Q: The target is a nuclear transport factor 2 family protein from Actinomycetes.

Target sequence: MSLVDSVRDAEVARSTAMAAGDLDALADLLHEDLRYGHASGLWDTKAEYLAKLAGGTLVYPAMTSTETGVLEADGLVLLWVEVDAEVITPAGQRHMHNASLTVWDVQGERPRMVAHQPTVLA

Starting nanobody, numbered sequentially along the chain: QVQLVESGGGLVQAGGSLRLSCAASGYTDSLKYVGWFRQAPGKEREGVAAMTLKGGLKLYADSVKGRFTISRDKGKNTVYLQMDSLKPEDTATYYCAAHDSRYKGGLYSHWGQGTQVTVSS

Folding the sequences together gives this model.
């Protein structure tokens, strides 16, 4: 039972919740102080991010997250992932391919993502 | 089939209040969350508020936070939108919609017909 393995499981759960539109499951994986960066340069709080998903202006019907690096440091796990996702907006469906840093608070009973920063990959 | 019916719209003076209802009928067991949307003429439809049916998580657009409250009556299969401190810019057709776990993605698969809310200055 490692904190890193718990975060790996949490990232799979997050990708699954995103693809299923399971907002309750997603909320349980997000820290109350979350800062969620988007490739556009916008930053959302937990409430803002969840409201966008619930509003249907940003939907992820498929999402695959592949680990590219990991670091455990003093109550945090930093997990680097490469994300392939399908994204639906009112304008249509498109493919998304990003490298993301995710930062997970592991001081509680379960990991909670506290920060997300993506970079678009070509 | 799932049917959603909105009610409670109308004309109100700025600063006033309205309560919208969204009654769900049919096969509702797979519904996961209900959202309220609005669309003013010439504008894109926007999400206003949403509520998860299992966990009770409530979410609001910034433009209505602190003024609008989403709630449900579990026994009546009804979701409400209490709209307080209404402004002329809240004038729109309001729709309720539901996410059904039988459909892929986080898309809203069921929509009501809409109810008009008009806020006069």
């Amino acid at each position: 039972m490692s904190l890193v393995d718990s975060v790996r499981d949490a990232e799979v759960a997050r990708s699954t919740a995103m693809a299923a539109g399971d907002l309750d499951a997603l909320a349980d994986l997000l820290h109350e102080d979350l800062r969620y960066g988007h490739a556009s340069g916008l930053w959302d709080t937990k409430a803002e991010y969840l409201a966008k998903l619930a509003g249907g202006t940003l939907v992820y019907p498929a999402m695959t997250s592949t680990e590219t690096g990991v670091l455990e440091a003093d109550g945090l796990v930093l997990l680097w992932v490469e994300v392939d996702a399908e994204v639906i907006t009112p304008a249509g469906q498109r493919h998304m391919h990003n490298a993301s840093l995710t930062v997970w608070d592991v001081q509680g009973e379960r990991p909670r993502m506290v920060a997300h920063q993506p970079t678009v990959l070509a | 089939q799932v049917q959603l019916v909105e009610s409670g719209g109308g004309l109100v003076q700025a600063g006033g209040s309205l309560r919208l209802s969204c009654a769900a009928s049919g096969y509702t067991d797979s519904l996961k969350y209900v959202g309220w949307f609005r669309q003013a003429p010439g504008k894109e439809r926007e999400g206003v508020a949403a509520m998860t049916l299992k966990g009770g998580l409530k979410l609001y657009a910034d433009s209505v936070k602190g003024r609008f409250t989403i709630s449900r009556d579990k026994g009546k299969n009804t979701v409400y939108l209490q709209m307080d401190s209404l402004k002329p810019e809240d004038t729109a057709t309001y729709y309720c919609a539901a996410h059904d776990s039988r459909y892929k993605g986080g898309l809203y698969s069921h929509w009501g017909q809409g109810t008009q809310v008009t806020v006069s200055s």

A: None of these binders has been made or tested, so every structure and binding effect is a prediction.

Q: What happens in the first trial, which gives the binder Tyr33→Val, Gly55→Tyr and Gly106→His?

A: Predicted affinity falls sharply. Originally, Tyr33 in CDR1 rests against the target's Leu23, the backbone of Gly55 in CDR2 hydrogen-bonds to the target's Asp24, and Gly106 in CDR3 grazes the target's Gly21 and Val59. The variant cannot be placed reliably, and no single mutation can be blamed. The starting sequence remains the working design.

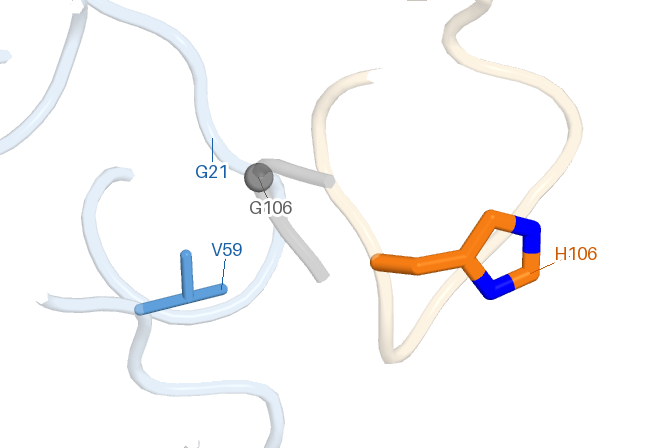
Gly106→His is overlaid on the earlier pose near target Gly21 and Val59, with the old residue gray, the new one orange and the target blue. These views use one predicted model apiece and draw its polar contacts as dashes; the text follows the consensus of the predictions, so the two can differ.

Q: What about Gly105→Asn in CDR3?

A: It is predicted to be harmless, with no real gain. Glycine skims the target's Ala19, Ala20, Val59 and Pro61, while asparagine skims only Val59. Such faint contacts probably count for little, and glycine stays.

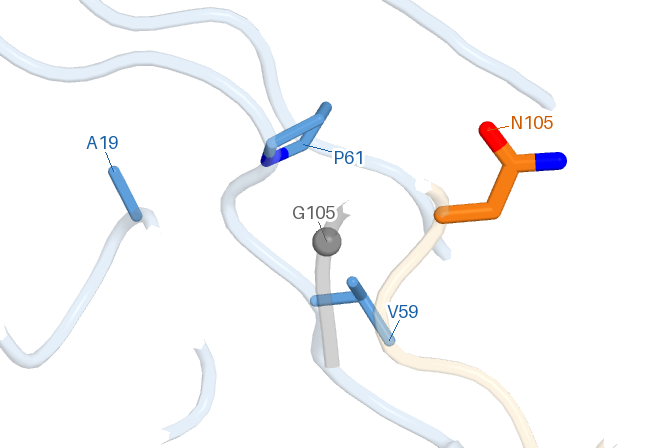
Gly105→Asn is shown with target Ala19, Val59 and Pro61.

Q: And Tyr33→Arg on its own?

A: The modelled interaction gets much stronger. Arginine keeps tyrosine's contact with the target's Leu23 and adds a hydrogen bond to the backbone of target Gly21. Its long stem can lie along a hydrophobic side chain while its tip reaches a carbonyl, which plausibly explains the gain. The binder's Leu59 also picks up contact with target Ala54. Arg33 joins the working design.

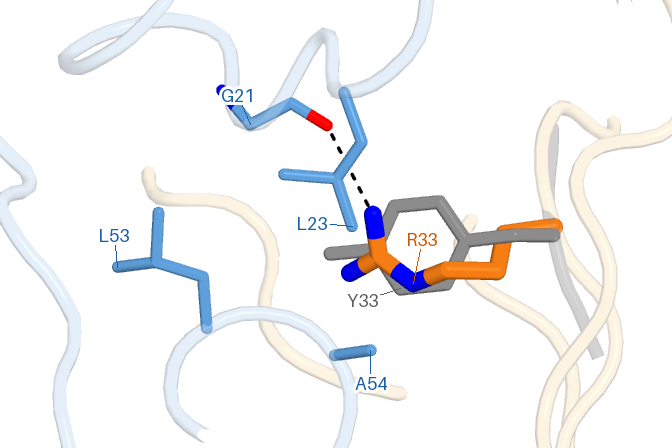
Tyr33→Arg is shown with target Gly21, Leu23, Leu53 and Ala54.

Q: How does Gly105→Asn fare with Arg33 in place?

A: Predicted affinity is about unchanged. Here Gly105 makes a backbone-to-backbone hydrogen bond with the target's Ala19, whereas asparagine only brushes target Ala19, Val59 and Pro61. That bond seems dispensable, but the mutation offers no advantage and is left out.

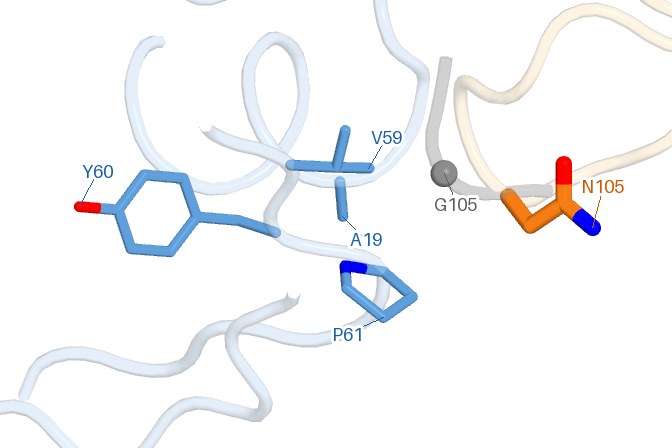
Gly105→Asn appears beside target Ala19, Val59, Tyr60 and Pro61.

Q: What comes of combining Arg33→Lys, Gly55→Arg and Gly56→Leu?

A: Together they are predicted to diminish binding greatly. They alter the binder's links to target Gly21 and Leu23 through Arg33, and to target Asp24 through Gly55 and, faintly, Gly56. No dependable complex emerges. Replacing adjacent glycines could strain CDR2, though this trial cannot separate that from the loss of arginine. All three are dropped.

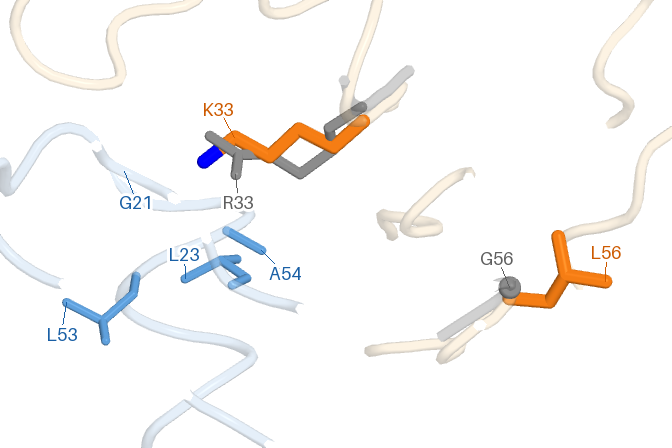
Arg33→Lys and Gly56→Leu are shown with target Gly21, Leu23, Leu53 and Ala54.

Q: What does Thr52→Asp do in CDR2?

A: It is predicted to be very harmful. Threonine both touches and hydrogen-bonds to the target's Asp24, and with aspartate the binder has no convincing placement. The likely reason is that a hydroxyl donor suited to that carboxylate gives way to another negative charge. Thr52 stays.

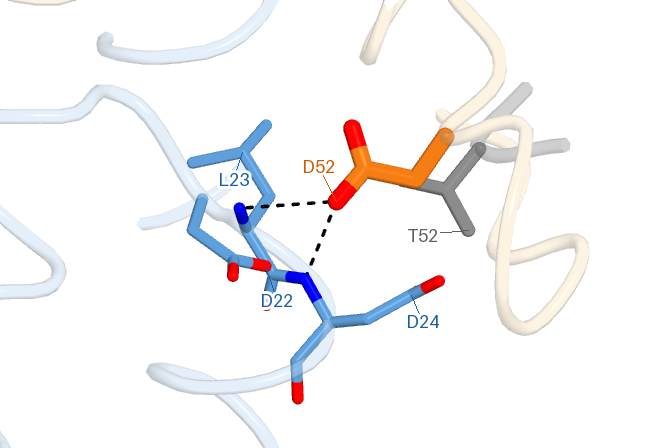
Thr52→Asp is shown with target Asp22, Leu23 and Asp24.

Q: Suppose the binder takes Gly56→Arg, Leu59→Tyr and Gly106→Arg?

A: The modelled interaction gets far weaker. In the working design, Leu59 of CDR2 nestles against the target's helical Leu50, Ala51 and Ala54. Gly56 lightly meets target Asp24, and Gly106 lightly meets target Ala20, Gly21 and Val59. Each replacement is bulkier, so crowding is possible, but the variant's position is too uncertain to tell. None is kept.

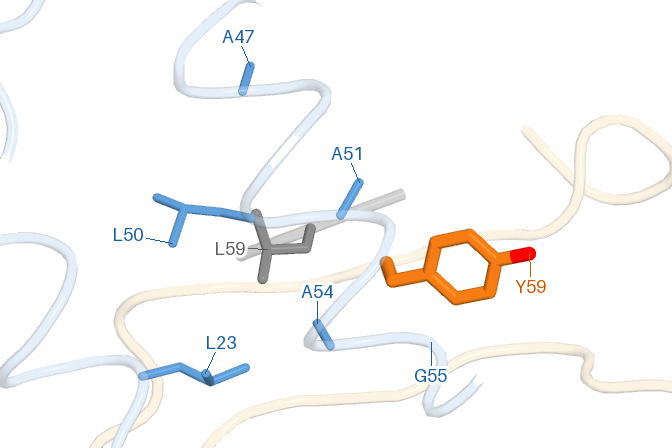
Leu59→Tyr appears with target residues including Leu50, Ala51 and Ala54.

Q: And Leu59→Gln alone?

A: Predicted affinity drops steeply, so leucine is retained. It covers the target's Leu50, Ala51 and Ala54, whereas the glutamine variant finds no trustworthy fit. A polar amide is probably a poor match for this nonpolar patch.

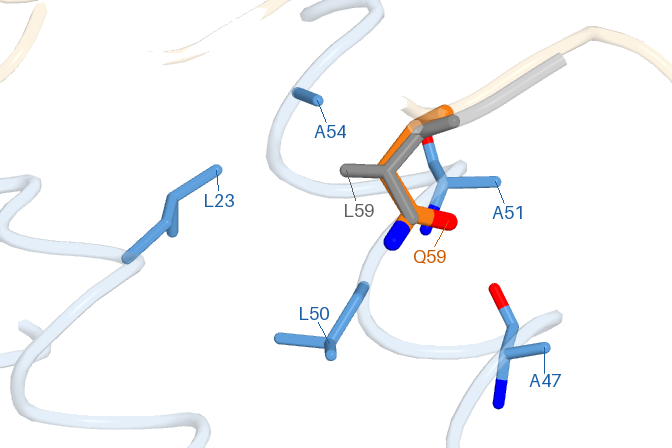
Leu59→Gln is shown with target Leu23, Ala47, Leu50, Ala51 and Ala54.

Q: What is the effect of Gly106→Pro?

A: It is predicted to boost binding. Where glycine hardly reaches the target's Ala20, Gly21 and Val59, proline sits against target Val59 and Pro61. Its ring supplies nonpolar surface and may also stiffen CDR3. The binder's His99 gains contact with target Gly21, although Leu59 loses target Ala54 and Gly105 loses its hydrogen bond to target Ala19. Pro106 enters the working design.

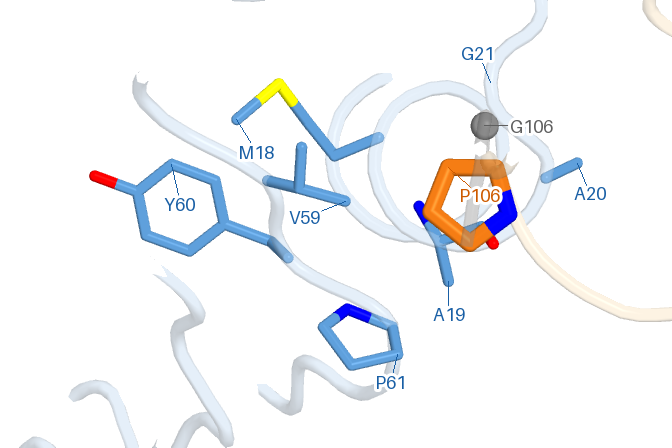
Gly106→Pro is shown with target residues including Gly21, Val59 and Pro61.

Q: How do Thr52→Asp, Gly55→Asn and Leu59→Tyr behave together?

A: The set is predicted to be severely harmful and is discarded. It changes both CDR2 residues that hydrogen-bond to the target's Asp24, along with the leucine covering target Leu50 and Ala51, and no credible complex results. Thr52→Asp had a similar effect alone, so this says little about the other two.

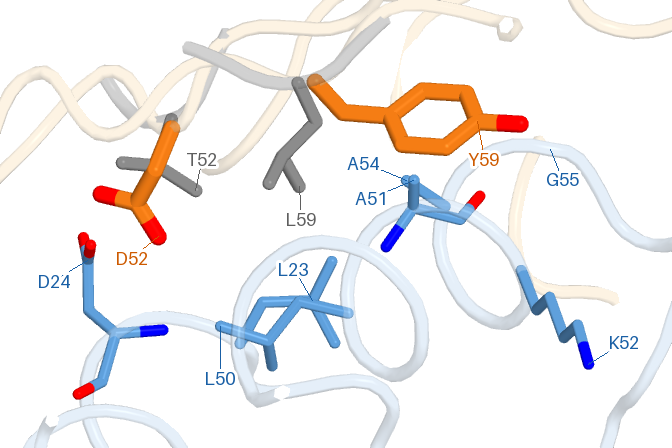
Leu59→Tyr and Thr52→Asp are overlaid on the earlier pose near target Asp24, Leu50 and Ala51.

Q: What about Gly55→Tyr, Leu57→Ile and Pro106→Asp?

A: Predicted affinity falls a long way, and the binding geometry becomes uncertain. Beforehand, Gly55 bonds to the target's Asp24, Leu57 skirts target Leu23, Asp24, Ala27 and Leu50, and Pro106 leans on target Val59 and Pro61. A charge should suit that last nonpolar spot poorly, but the three effects cannot be disentangled. The working design stands.

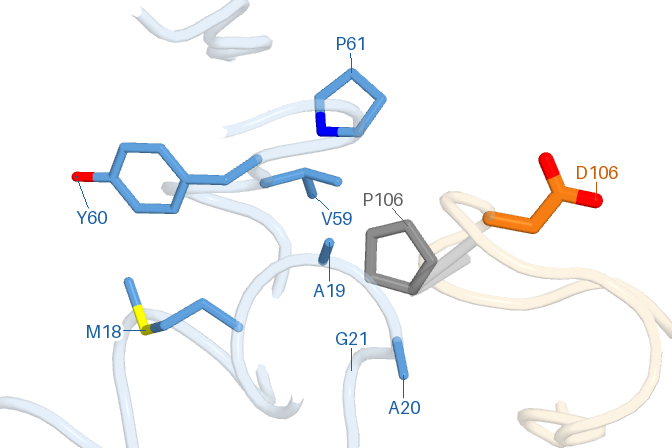
Pro106→Asp appears with target residues including Gly21, Val59 and Pro61.

Q: And if Pro106→Gln is the only mutation?

A: The modelled interaction gets much weaker. Proline's contacts with the target's Val59 and Pro61 vanish, and glutamine makes no lasting ones. The binder's His99 also leaves target Gly21, and a new contact between binder Leu107 and target Gly56 does not compensate. Proline stays, probably valuable for both its nonpolar ring and the loop shape it favors.

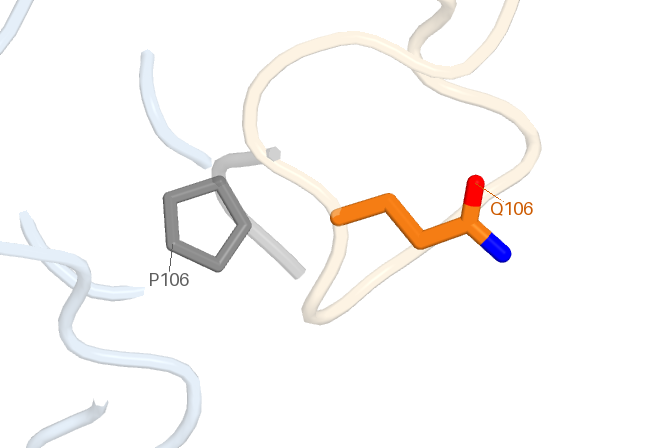
Pro106→Gln is shown with the old binder overlaid on the new pose and no target residue near enough to draw.

Q: What does Thr52→Ala do?

A: It is predicted to diminish binding severely, with no reliable placement of the binder. Alanine adds no charge, but lacks the hydroxyl with which threonine can bond to the target's Asp24. Taken with the aspartate result, this suggests that the hydrogen bond itself matters. Threonine is kept.

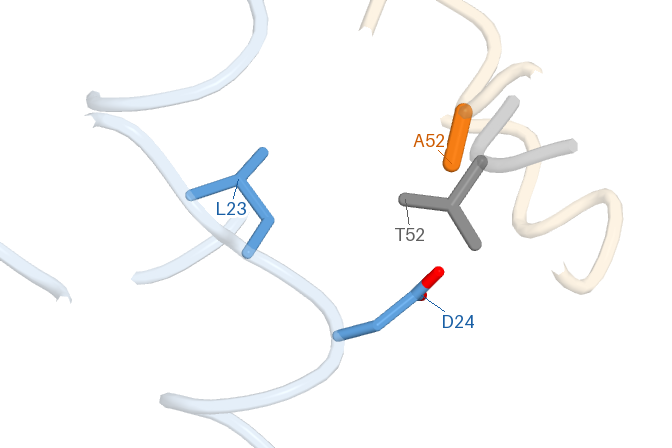
Thr52→Ala is shown with target Leu23 and Asp24.

Q: How about Tyr108→Gly in CDR3?

A: Predicted affinity falls heavily. Tyrosine lies against the target's Ala54 and hydrogen-bonds to its backbone, while glycine holds no persistent contact. The binder shifts, separating its His99 from target Gly21 and its Pro106 from target Pro61. Tyr108 appears to anchor the loop and is retained.

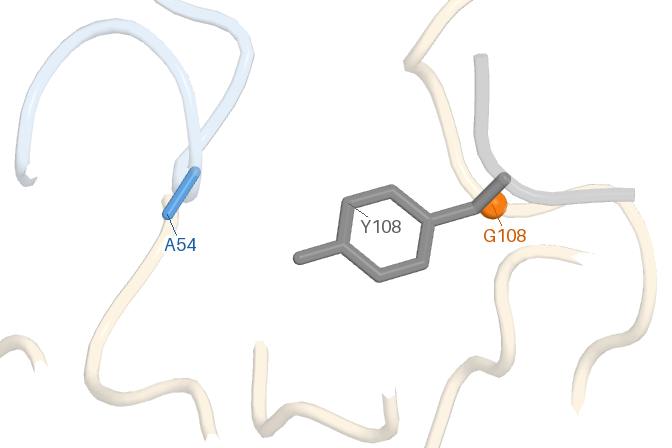
Tyr108→Gly is shown with target Ala54.

Q: What follows from His99→Lys, Gly105→Asn and Leu107→Tyr, all in CDR3?

A: The combination is predicted to be helpful. Lys99 preserves histidine's hydrogen bond to the backbone of target Ala20, though it loses the contact with target Gly21. Position 105 still only grazes the target around Ala19 and Ala20. Tyr107 keeps leucine's contact with target Val59 and also reaches target Ile88. That wider hydrophobic coverage is a plausible contributor, but no trial isolates it. All three pass into the working design.

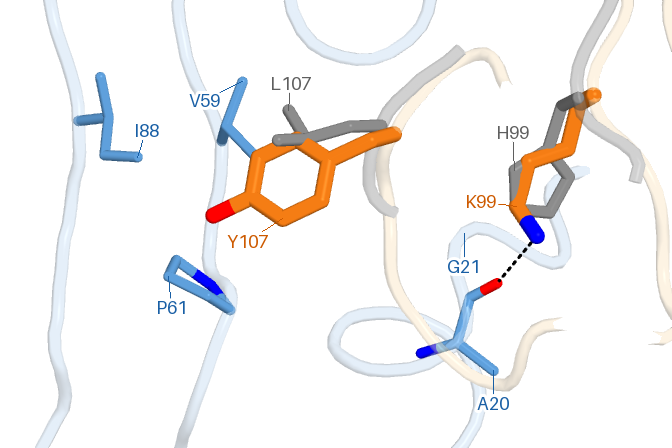
Leu107→Tyr and His99→Lys appear with target Ala20, Gly21, Val59, Pro61 and Ile88.

Q: What happens with Gly55→Asp by itself?

A: The modelled interaction gets far weaker. The backbone hydrogen bond to the target's Asp24 survives, but the new carboxylate presses against that residue and lies near target Asp28, so repulsion is likely. The binder's Pro106 loses target Val59 and Pro61, despite gains elsewhere: binder Arg33 meets target Ala54, and binder Lys104 touches and hydrogen-bonds to target Pro61. Glycine stays. Variants carrying tyrosine, arginine or asparagine here also fared badly, albeit with other mutations, so side chains in general may be unwelcome.

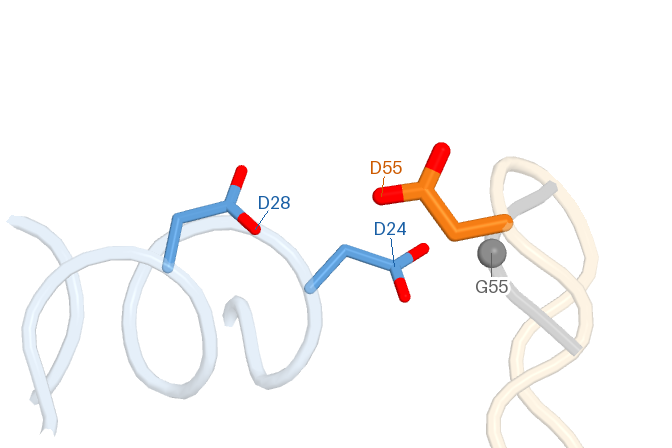
Gly55→Asp is shown with target Asp24 and Asp28.

Q: And Lys104→Tyr in CDR3?

A: Predicted affinity holds about level. Lysine only skims the target's Ala19 and Ala20, whereas tyrosine settles against Ala20. The added contact brings no evident benefit, and lysine remains.

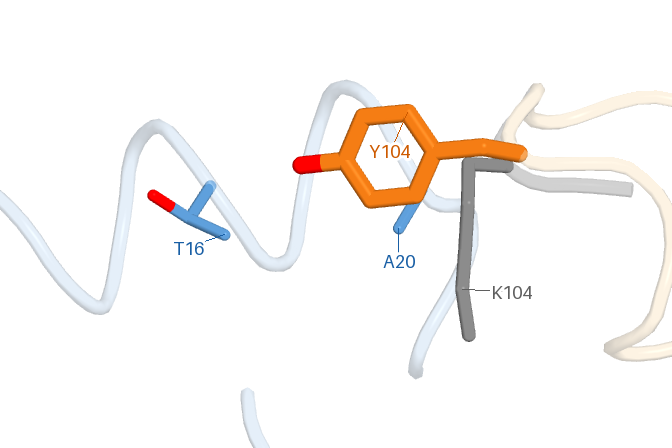
Lys104→Tyr is shown with target Thr16 and Ala20.

Q: What does Asn105→Val do?

A: It is predicted to diminish binding, so asparagine stays. Both residues brush the target's Ala19 and Ala20, and only a faint touch on target Gly21 is lost, which hardly explains the decline. Branched valine may resist a backbone shape that glycine and asparagine both allow.

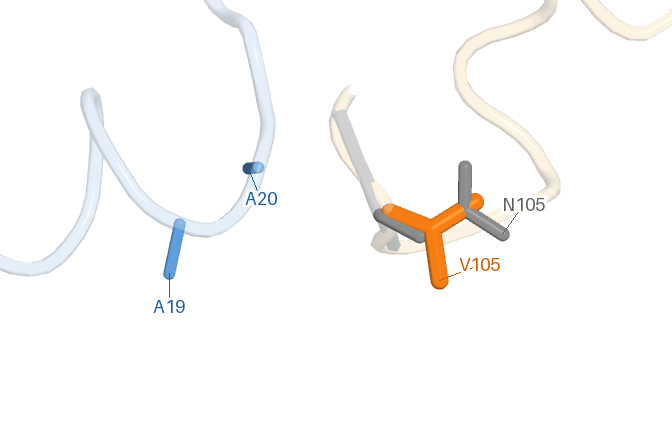
Asn105→Val is shown with target Ala19 and Ala20.

Q: Which design comes out best overall?

A: It is the working design carrying Tyr33→Arg, His99→Lys, Gly105→Asn, Gly106→Pro and Leu107→Tyr. Its predicted affinity is far above that of the start, and its interface is modelled with confidence.

Final sequence: QVQLVESGGGLVQAGGSLRLSCAASGYTDSLKRVGWFRQAPGKEREGVAAMTLKGGLKLYADSVKGRFTISRDKGKNTVYLQMDSLKPEDTATYYCAAKDSRYKNPYYSHWGQGTQVTVSS

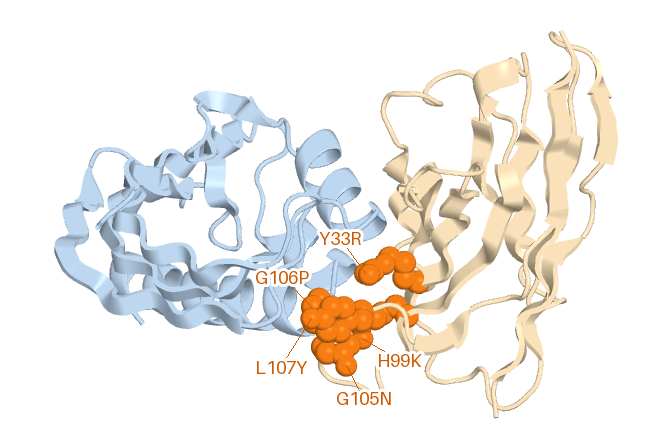
The whole final complex shows the target in pale blue, the binder in pale orange and the side chains that differ from the start as orange spheres.

Q: What does this target want from a binder?

A: The predictions favor hydrogen bonds set among snug nonpolar contacts. Binder position 33 suits arginine, which lies along target Leu23 and bonds to the backbone of target Gly21. Target Asp24 is best met by a small hydroxyl side chain at binder position 52 and a glycine backbone at 55. Target Leu50 and Ala51 call for an aliphatic partner such as binder Leu59, with binder Leu57 and Phe37 adding contacts to target Ala27 and Gly55, respectively.

In CDR3, the predictions favor Pro106 against target Val59 and Pro61, and Tyr108 to cover and bond to target Ala54. Tyr107, spanning target Val59 and Ile88, and Lys99, bonding to target Ala20, are supported only as part of a combination. Binder position 104 accepts lysine or tyrosine, and 105 accepts glycine or asparagine.

The binder changes predicted to be harmful, and so best avoided, are negative charges near target Asp24, polar glutamine at 59 or 106, valine at 105, and stripping away the side chain chemistry of Thr52 or Tyr108.